Side-chain swaps in an antibody Fv against an Agricanvirus virion structural protein

The target, a virion structural protein from Agricanvirus or possibly one domain of it: MKQVAANVNVLSVDYRFGAKQMETYAKFITDALTAGRKVFIYADKEARAKVNELFPNVLGQEVMEKVLVRAYPISELTAVNVGRGMSNMSAIFISETGRYTDLITKTFSVVTGHDALIVECSEVVA

The starting Fv: VH: QVQLQESGPGLVKPSQTLSLTCSFSGFSLTSKSSGTGWIRQPSGKGLEWLAHILYSGKTYYNPSLKSRLTISKDTSKNQVSLKITSVTAADTAVYFCAHLKYGPGTLSYWGQGTLVTVSS VL: DIQMTQSTSSLSASVGDRVTITCRASQSVDERLNWYQQKPGKAVKLLIYYADLDQSGVPSRFSGSGSGTDYTLTISSLQQEDFATYFCQQFLNRLVTFGQGTKLEIK

Folding the sequences together gives this model.
């Protein structure tokens, strides 16, 4: 896992939903919730189906009720929108590629009280 | 393959308790977030959600009916039961049970339904 | 209390038509919205969950879309077997409500 800003880490993986990756996601989510943060998972359609199928088994239903799973908000992803819309936000971005890593990094690097985990999967070439 | 079958009394008198059972076949619960829900449909009308119970034991009830509803599970028999107290003619409906594969809001697989008539 | 409105109670179309069924929530449901198909004498069938995710075994002609308060179910090329009543359903905050249904009739 590579830190690319004070509050942004990149996880490069061969598989998006392997056992080791699931442990990393679970730790990020539980740490964020324990700190009183709002938790979002932004993902493409295939990944969102997997999140809704697999994460309740690992995290339990009570935790998953506190997690918001959404499509990528690429057209609305700005420092103003993140800072204004959400206080104390933790976000996981699950992508098939690193296409939006720079945008997410720039957006989160200028807002306080927010952090991001960007998941880049080398198995799929965009 | 998940299959669900409702079992009920068919006819119930007003003021009595309606008891329903949902039996599973071909699948058992594998996640604490999966579960069983109950839905009803009066003749010619829409669907009304009643209750959910998750494999973990957590329960959720329709707030307008909560005082009359009790949902429970028997995992050794692969069964979920619903009780509705103090029934009236308004409780006449087809009663469905359904499987919650994707968490507590998505009714992934449904039974065929069982008709319950409340009549004197 | 979140109301789900399907503004069209009955819709007629021909085989091969593109059909759109709409559902409006009284407040944003954050894509916690499902679509179901009910045929007489058959079990109710989940088609779409979380607004746009496809249930296993559902024909590809069915798709869902929408966000916030406004959601749609689309059948890209209507088939004879698609005669049914279609319900939307929200599950925000674990309070489940259904729309009143849209009956799709094949000409």
């Amino acid at each position: 896992m590579k830190q690319v800003a004070a509050n942004v880490n990149v996880l490069s993986v061969d598989y998006r939903f392997g056992a080791k990756q699931m442990e990393t996601y679970a730790k990020f989510i539980t740490d964020a919730l324990t700190a009183g943060r709002k938790v979002f998972i932004y993902a493409d359609k295939e990944a969102r189906a997997k999140v809704n199928e697999l994460f309740p088994n690992v995290l339990g239903q009570e935790v998953m009720e506190k997690v918001l799973v959404r499509a990528y908000p690429i057209s609305e992803l700005t420092a103003v929108n993140v800072g204004r819309g959400m206080s104390n936000m933790s976000a996981i971005f699950i992508s098939e590629t690193g296409r939006y890593t720079d945008l997410i990094t720039k957006t989160f690097s200028v807002v306080t009280g927010h952090d991001a985990l960007i998941v880049e999967c080398s198995e799929v070439v965009a | 393959q998940v299959q669900l079958q409702e079992s009920g009394p068919g006819l119930v008198k007003p003021s009595q308790t309606l008891s329903l059972t949902c039996s599973f076949s071909g699948f058992s619960l594998t996640s604490k977030s999966s579960g069983t829900g109950w839905i009803r449909q009066p003749s010619g009308k829409g669907l009304e959600w009643l209750a959910h119970i998750l494999y973990s034991g957590k329960t959720y009830y329709n707030p307008s009916l909560k005082s009359r509803l009790t949902i429970s599970k028997d995992t050794s028999k692969n069964q979920v039961s619903l009780k509705i107290t103090s029934v009236t003619a308004a409780d006449t409906a087809v009663y469905f049970c359904a499987h919650l594969k994707y968490g507590p809001g998505t009714l992934s697989y449904w039974g065929q339904g069982t008709l319950v008539t409340v009549s004197s | 209390d979140i109301q789900m409105t399907q503004s069209t109670s009955s819709l007629s179309a021909s085989v091969g038509d593109r059909v759109t069924i709409t559902c409006r929530a009284s407040q944003s449901v954050d894509e916690r919205l499902n679509w179901y198909q009910q045929k007489p004498g058959k079990a109710v069938k989940l088609l779409i969950y979380y607004a746009d995710l496809d249930q296993s075994g559902v024909p590809s002609r069915f798709s869902g879309s929408g966000s916030g308060t406004d959601y749609t179910l689309t059948i890209s090329s209507l088939q004879q077997e698609d005669f049914a009543t279609y319900f939307c359903q929200q599950f925000l905050n674990r309070l489940v409500t259904f729309g009143q249904g849209t009956k799709l009739e094949i000409k």

The site combined a helical face, including Lys45, Arg48, Asn52, Gln61, Met64 and Glu65, with strands carrying Phe40, Leu68, Val69 and Arg70. Target residues appear without a prefix, while H: and L: mark the antibody's heavy and light chains, each numbered sequentially. Every structure and binding verdict here came from computation, not from experiment. Each step modified the parent sequence, meaning the best design up to that point.

In step 1, predicted binding after H:p.Lys58Asp/L:p.Tyr50Phe/L:p.Arg94Pro was far worse than that of the parent sequence. L:Arg94 had formed a salt bridge with Glu65, L:Tyr50 had rested against Asn52, and H:Lys58 had grazed Glu62. The variant could not be placed reliably, leaving its contacts unknown. Removing two positive charges near these glutamates may have hurt, as may proline's rigid backbone. The swaps were dropped.

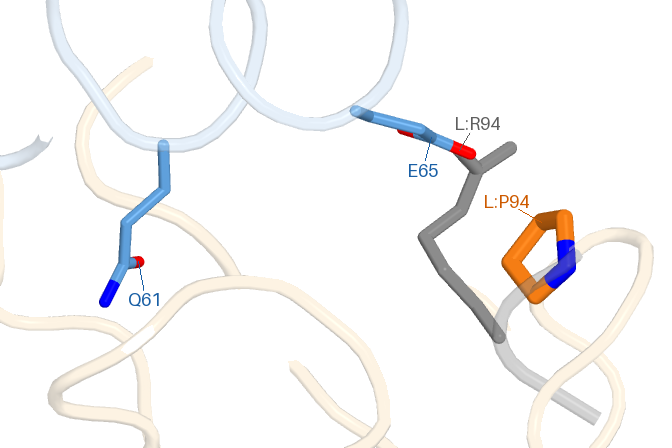
L:p.Arg94Pro beside Gln61 and Glu65, with the old side chain gray, the new one orange and target residues blue. Only one of the repeated predictions is pictured each time, with dashes for its possible hydrogen bonds; the text follows the consensus of the predictions, so the two can differ.

For step 2, H:p.Tyr102Gly/L:p.Arg94Gly, the computed binding verdict was favorable. In CDR-L3, L:Gly94 replaced the salt bridge to Glu65 with a backbone hydrogen bond, and H:Tyr60 gained packing against that glutamate. In CDR-H3, position H:102 made only glancing contact before and after. Glycine's small size and flexibility may have let the loops settle, though neither swap was tested alone. Both entered the parent sequence.

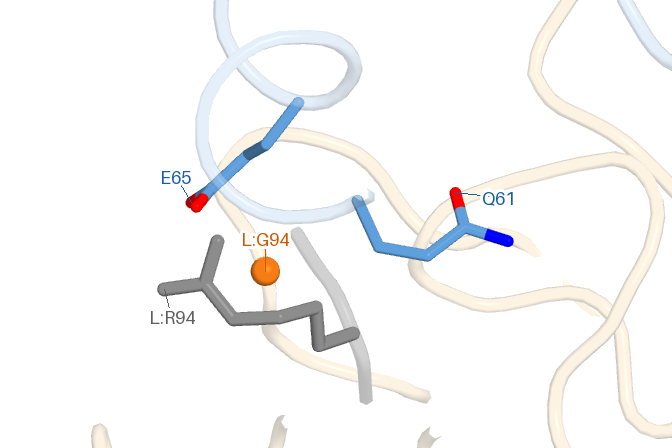
L:p.Arg94Gly beside target Gln61 and Glu65.

Under L:p.Arg32Lys/L:p.Asn93Arg in step 3, the modelled interface became weaker. L:Arg32 in CDR-L1 had hydrogen-bonded to the backbone of Met64, Glu65 and Val67, whereas the shorter lysine hardly reached that stretch. L:Arg93, like the asparagine before it, only brushed Glu65. The lost bonds offered a plausible explanation, although heavy-chain contacts also shifted. Neither swap was kept.

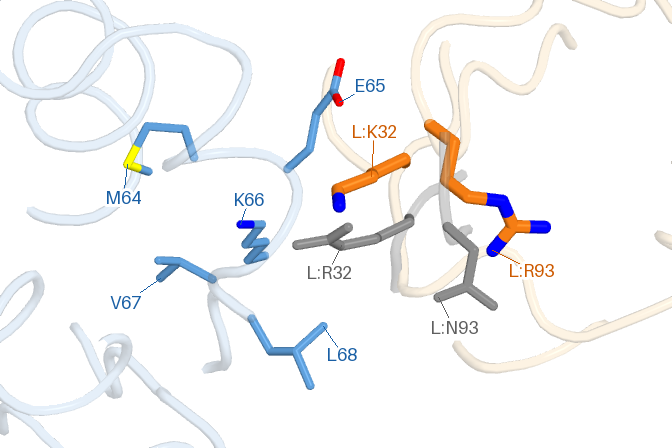
L:p.Arg32Lys/L:p.Asn93Arg along the target stretch from Met64 to Leu68.

With H:p.Gly35Ser in step 4, the complex was predicted to be about as stable as before. Neither residue at this CDR-H1 position made lasting contact with the target, and the glycine stayed.

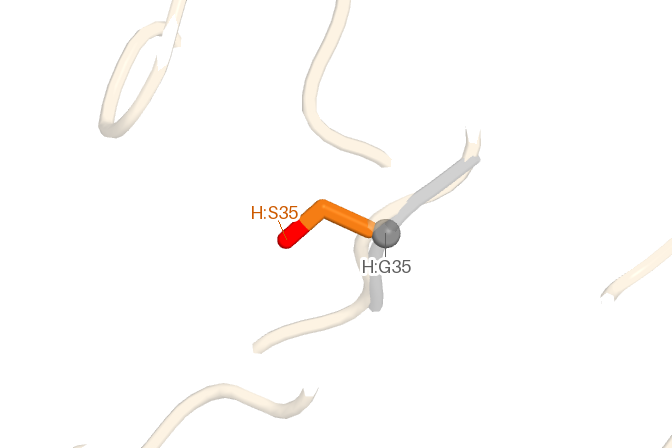
H:p.Gly35Ser, with no target residue near enough to be drawn.

In step 5, expected binding after H:p.Gly103Gln was better than that of the parent sequence. The CDR-H3 glycine had merely skimmed Gln61. Glutamine, a polar amide on a short aliphatic stalk, lay against Met64 and hydrogen-bonded to its backbone. Its neighbors also engaged Gln61, H:Gly102 through a backbone hydrogen bond and H:Pro104 through packing, suggesting that one side chain had helped seat the loop. The swap was carried forward.

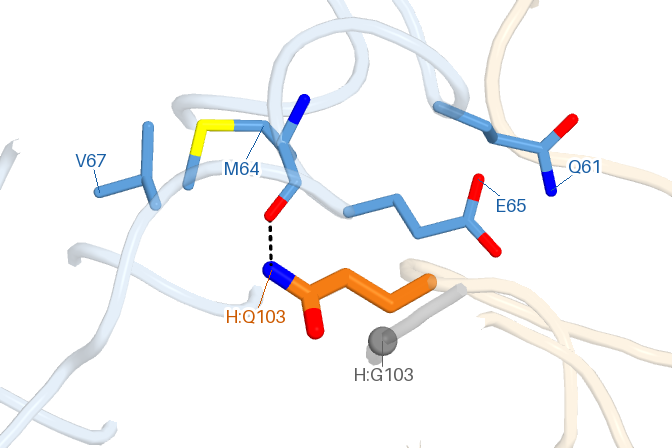
H:p.Gly103Gln among target Gln61, Met64, Glu65 and Val67.

For step 6, H:p.Ser33Tyr/H:p.Gln103Ala/H:p.Pro104Tyr, the predicted verdict was strongly unfavorable. H:Ala103 gave up both interactions with Met64. H:Tyr33 spread across Pro56, Asn57, Gly60 and Gln61 but lacked serine's backbone hydrogen bond to Gln61, while H:Tyr104 leaned on Gln61 and Glu65. The added aromatic surface apparently could not offset the lost bonds or proline's restraint on the loop. All three swaps were discarded.

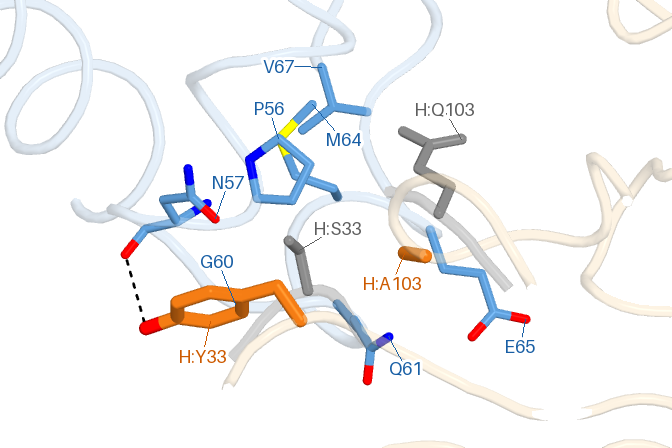
H:p.Ser33Tyr/H:p.Gln103Ala near target Pro56, Asn57, Gln61 and Met64.

Under H:p.Gly102Trp/L:p.Tyr49His/L:p.Leu53Arg in step 7, the computed interface became far weaker. In the parent sequence, H:Gly102 had bonded to Gln61, L:Leu53 had lain against Arg48 and Ala49, and the framework residue L:Tyr49 had lightly touched Ala49 and Asn52. No trustworthy arrangement emerged for the variant, so crowding by tryptophan and repulsion between L:Arg53 and Arg48 remained conjectures. The parent sequence stood.

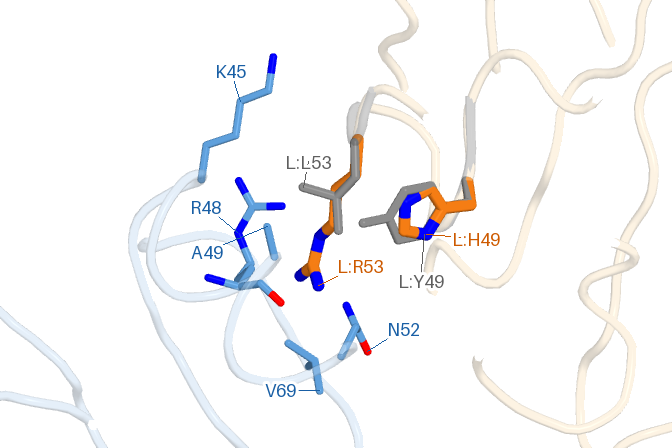
L:p.Leu53Arg/L:p.Tyr49His laid onto the earlier design's pose, near target Lys45, Arg48, Ala49 and Asn52.

Once the binder acquired H:p.Gln103Leu in step 8, the modelled complex was about as stable as before. Leucine preserved the packing against Met64 without glutamine's hydrogen bond, while L:Arg32 gained a bond to the Met64 backbone. The amide thus seemed dispensable when a similarly sized side chain filled the space. Glutamine was retained.

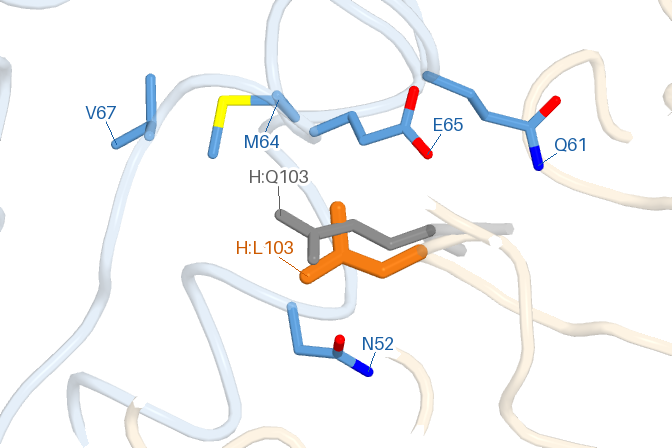
H:p.Gln103Leu near target Asn52, Gln61 and Met64.

In step 9, predicted binding after H:p.Leu100Ile/L:p.Asp30Tyr/L:p.Arg32Lys surpassed that of the parent sequence. L:Asp30 had touched Leu68 and formed a salt bridge with Arg70. Tyrosine instead covered Phe40, Leu68 and Arg70, a strand surface whose nonpolar groups and flat guanidinium plausibly suited a ring. L:Lys32 kept the backbone bonds to Glu65 and Val67, unlike in step 3, so its behavior appeared to depend on context. H:Ile100 only grazed Gln61, where leucine had made no steady contact.

Elsewhere, L:Tyr49 and L:Leu53 closed against Asn52, and L:Tyr50 bonded to the Val69 backbone, while H:Gln103 lost its Met64 packing and L:Gly94 its bond to Glu65. The three swaps joined the parent sequence together, their separate contributions unresolved.

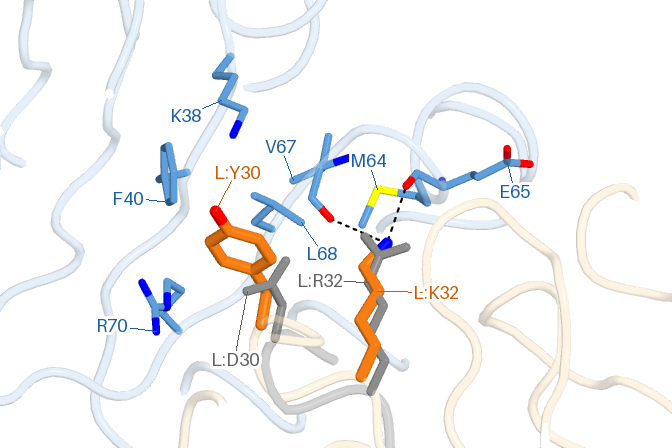
L:p.Arg32Lys/L:p.Asp30Tyr near target Phe40, Glu65, Val67, Leu68 and Arg70.

For step 10, H:p.Ser31Gly/L:p.Tyr50Phe/L:p.Leu53Ile, the computed verdict was unfavorable. In CDR-L2, L:Phe50 still met Asn52 but, lacking the hydroxyl, lost the hydrogen bond to Val69 along with the packing there. L:Ile53, branched closer to its backbone than leucine, held Arg48 and Ala49 but released Lys45 and Asn52. H:Gly31 gave up only a faint contact with Asn57, making the light-chain losses the likelier cause. None was adopted.

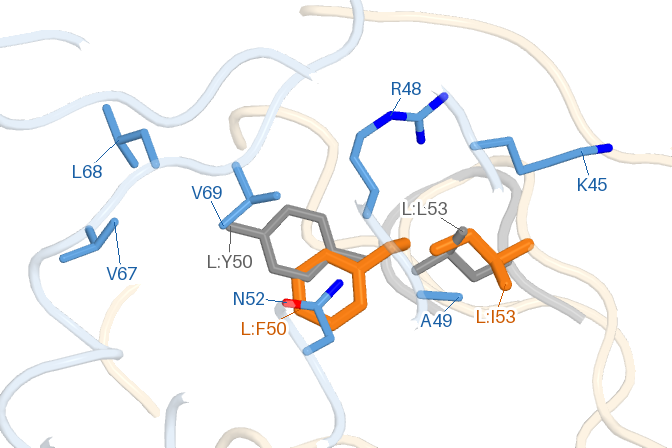
L:p.Leu53Ile/L:p.Tyr50Phe near target Lys45, Arg48, Ala49, Asn52 and Val69.

Under H:p.Tyr60Arg/H:p.Gln103Ile/L:p.Asn93Arg in step 11, the predicted interface became neither clearly stronger nor weaker. In CDR-H2, H:Arg60 formed a salt bridge with Glu65 in place of tyrosine's hydrogen bond and packing. H:Gln103, by then hydrogen-bonded to Asn52, gave way to an isoleucine nestled against Asn52 and Met64. Position L:93 stayed marginal. These looked like even trades, and the parent sequence was unchanged.

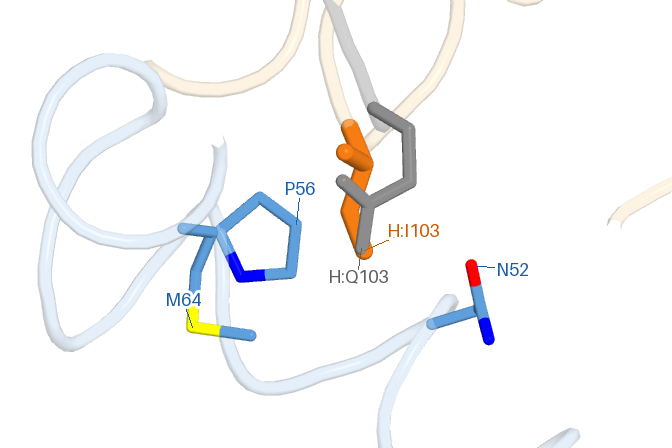
H:p.Gln103Ile among target Asn52, Pro56 and Met64.

With L:p.Glu31Asp in step 12, the complex was expected to remain about as stable. The shorter acid kept the salt bridge to Arg70 but no longer packed against it, and L:Tyr30 slipped away from Phe40 and Arg70. The contacts did not explain why these losses cost so little. Glutamate remained.

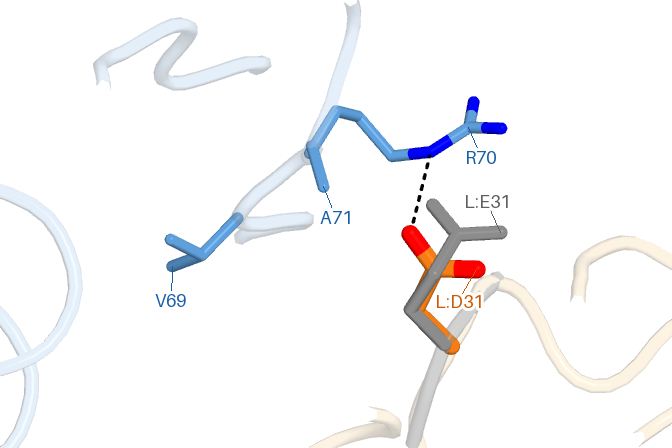
L:p.Glu31Asp beside target Val69, Arg70 and Ala71.

In step 13, computed binding after H:p.Ser34Gly was on par with that of the parent sequence. The backbone hydrogen bond from this CDR-H1 position to Gln61 faded to a light touch, suggesting that it had contributed little. The swap was not kept.

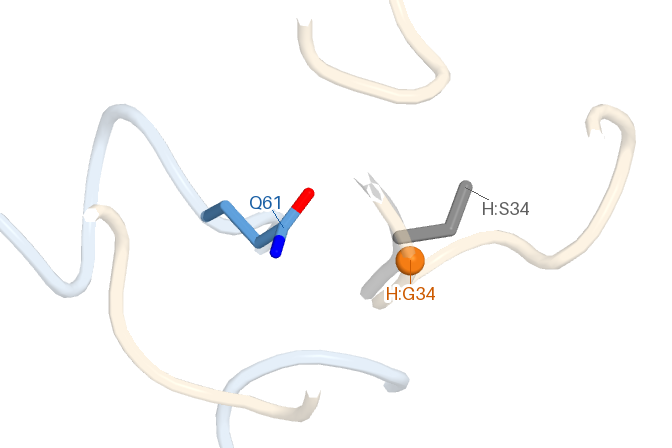
H:p.Ser34Gly beside target Gln61.

For step 14, H:p.Ser34Thr, the predicted verdict was neutral. The branched threonine also lost the Gln61 bond, while H:Ser31 gained one to Asn57. The position seemed tolerant of small residues, and serine stayed.

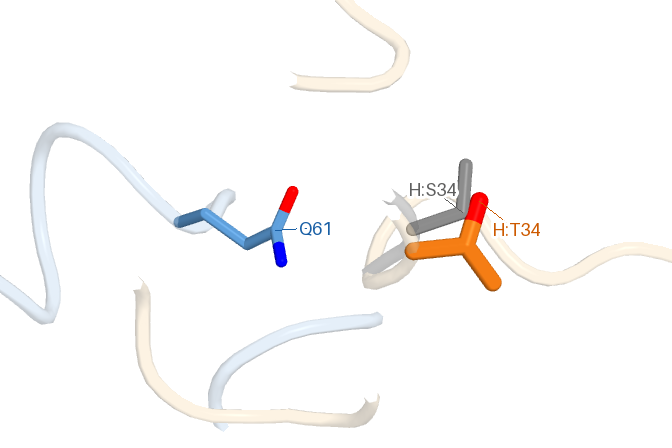
H:p.Ser34Thr beside target Gln61.

Under L:p.Val29Ile/L:p.Tyr30Glu/L:p.Gly94Arg in step 15, the modelled interface became weaker. L:Glu30 formed a salt bridge with Lys38 and still touched Leu68, but left Phe40 and Arg70. L:Arg94 did not recover its original bridge to Glu65, and position L:29 made no steady contact either way. L:Lys32 also lost its Val67 bond and L:Leu53 its Asn52 packing, so the cost may have been spread across the light chain. The swaps were dropped.

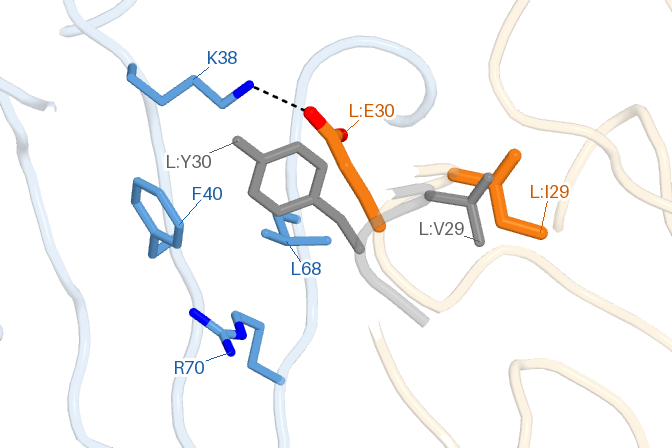
L:p.Tyr30Glu/L:p.Val29Ile near target Lys38, Phe40, Leu68 and Arg70.

The best design overall came from step 9 and was predicted to bind far better than the start. It carried H:p.Leu100Ile/H:p.Tyr102Gly/H:p.Gly103Gln and L:p.Asp30Tyr/L:p.Arg32Lys/L:p.Arg94Gly.

Its sequence: VH: QVQLQESGPGLVKPSQTLSLTCSFSGFSLTSKSSGTGWIRQPSGKGLEWLAHILYSGKTYYNPSLKSRLTISKDTSKNQVSLKITSVTAADTAVYFCAHIKGQPGTLSYWGQGTLVTVSS VL: DIQMTQSTSSLSASVGDRVTITCRASQSVYEKLNWYQQKPGKAVKLLIYYADLDQSGVPSRFSGSGSGTDYTLTISSLQQEDFATYFCQQFLNGLVTFGQGTKLEIK

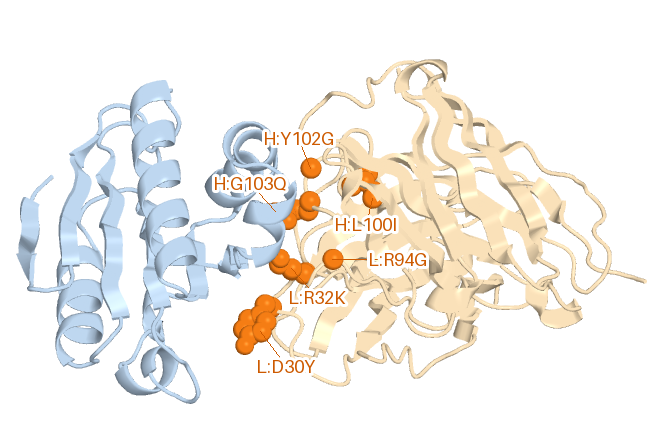
The whole final complex, with the target pale blue, the binder pale orange and side chains that differ from the start as orange spheres.

On the light chain, the predictions favored an aromatic ring at L:30 over Phe40, Leu68 and Arg70, either acid at L:31 facing Arg70, and a basic hydrogen-bond donor at L:32 reaching the backbone of Glu65 and Val67. They also favored tyrosine at L:50 for Val69 and leucine at L:53 against the helix, flanked by L:Asp52 and L:Asp54, which paired with Arg48 and Lys45 but were never varied.

On the heavy chain, the clearest preference was for a medium-sized side chain at H:103 near Met64 and Asn52, whether glutamine or aliphatic. H:Ser33, H:Leu54, H:Gly102 and H:Pro104 surrounded Gln61, while tyrosine or arginine at H:60 served Glu65. The choices to avoid, all inferred from combined swaps, were bulky aromatics at H:33, H:102 and H:104, alanine at H:103, an acid at H:58 or L:30, phenylalanine at L:50, isoleucine or arginine at L:53, and proline or arginine in place of glycine at L:94.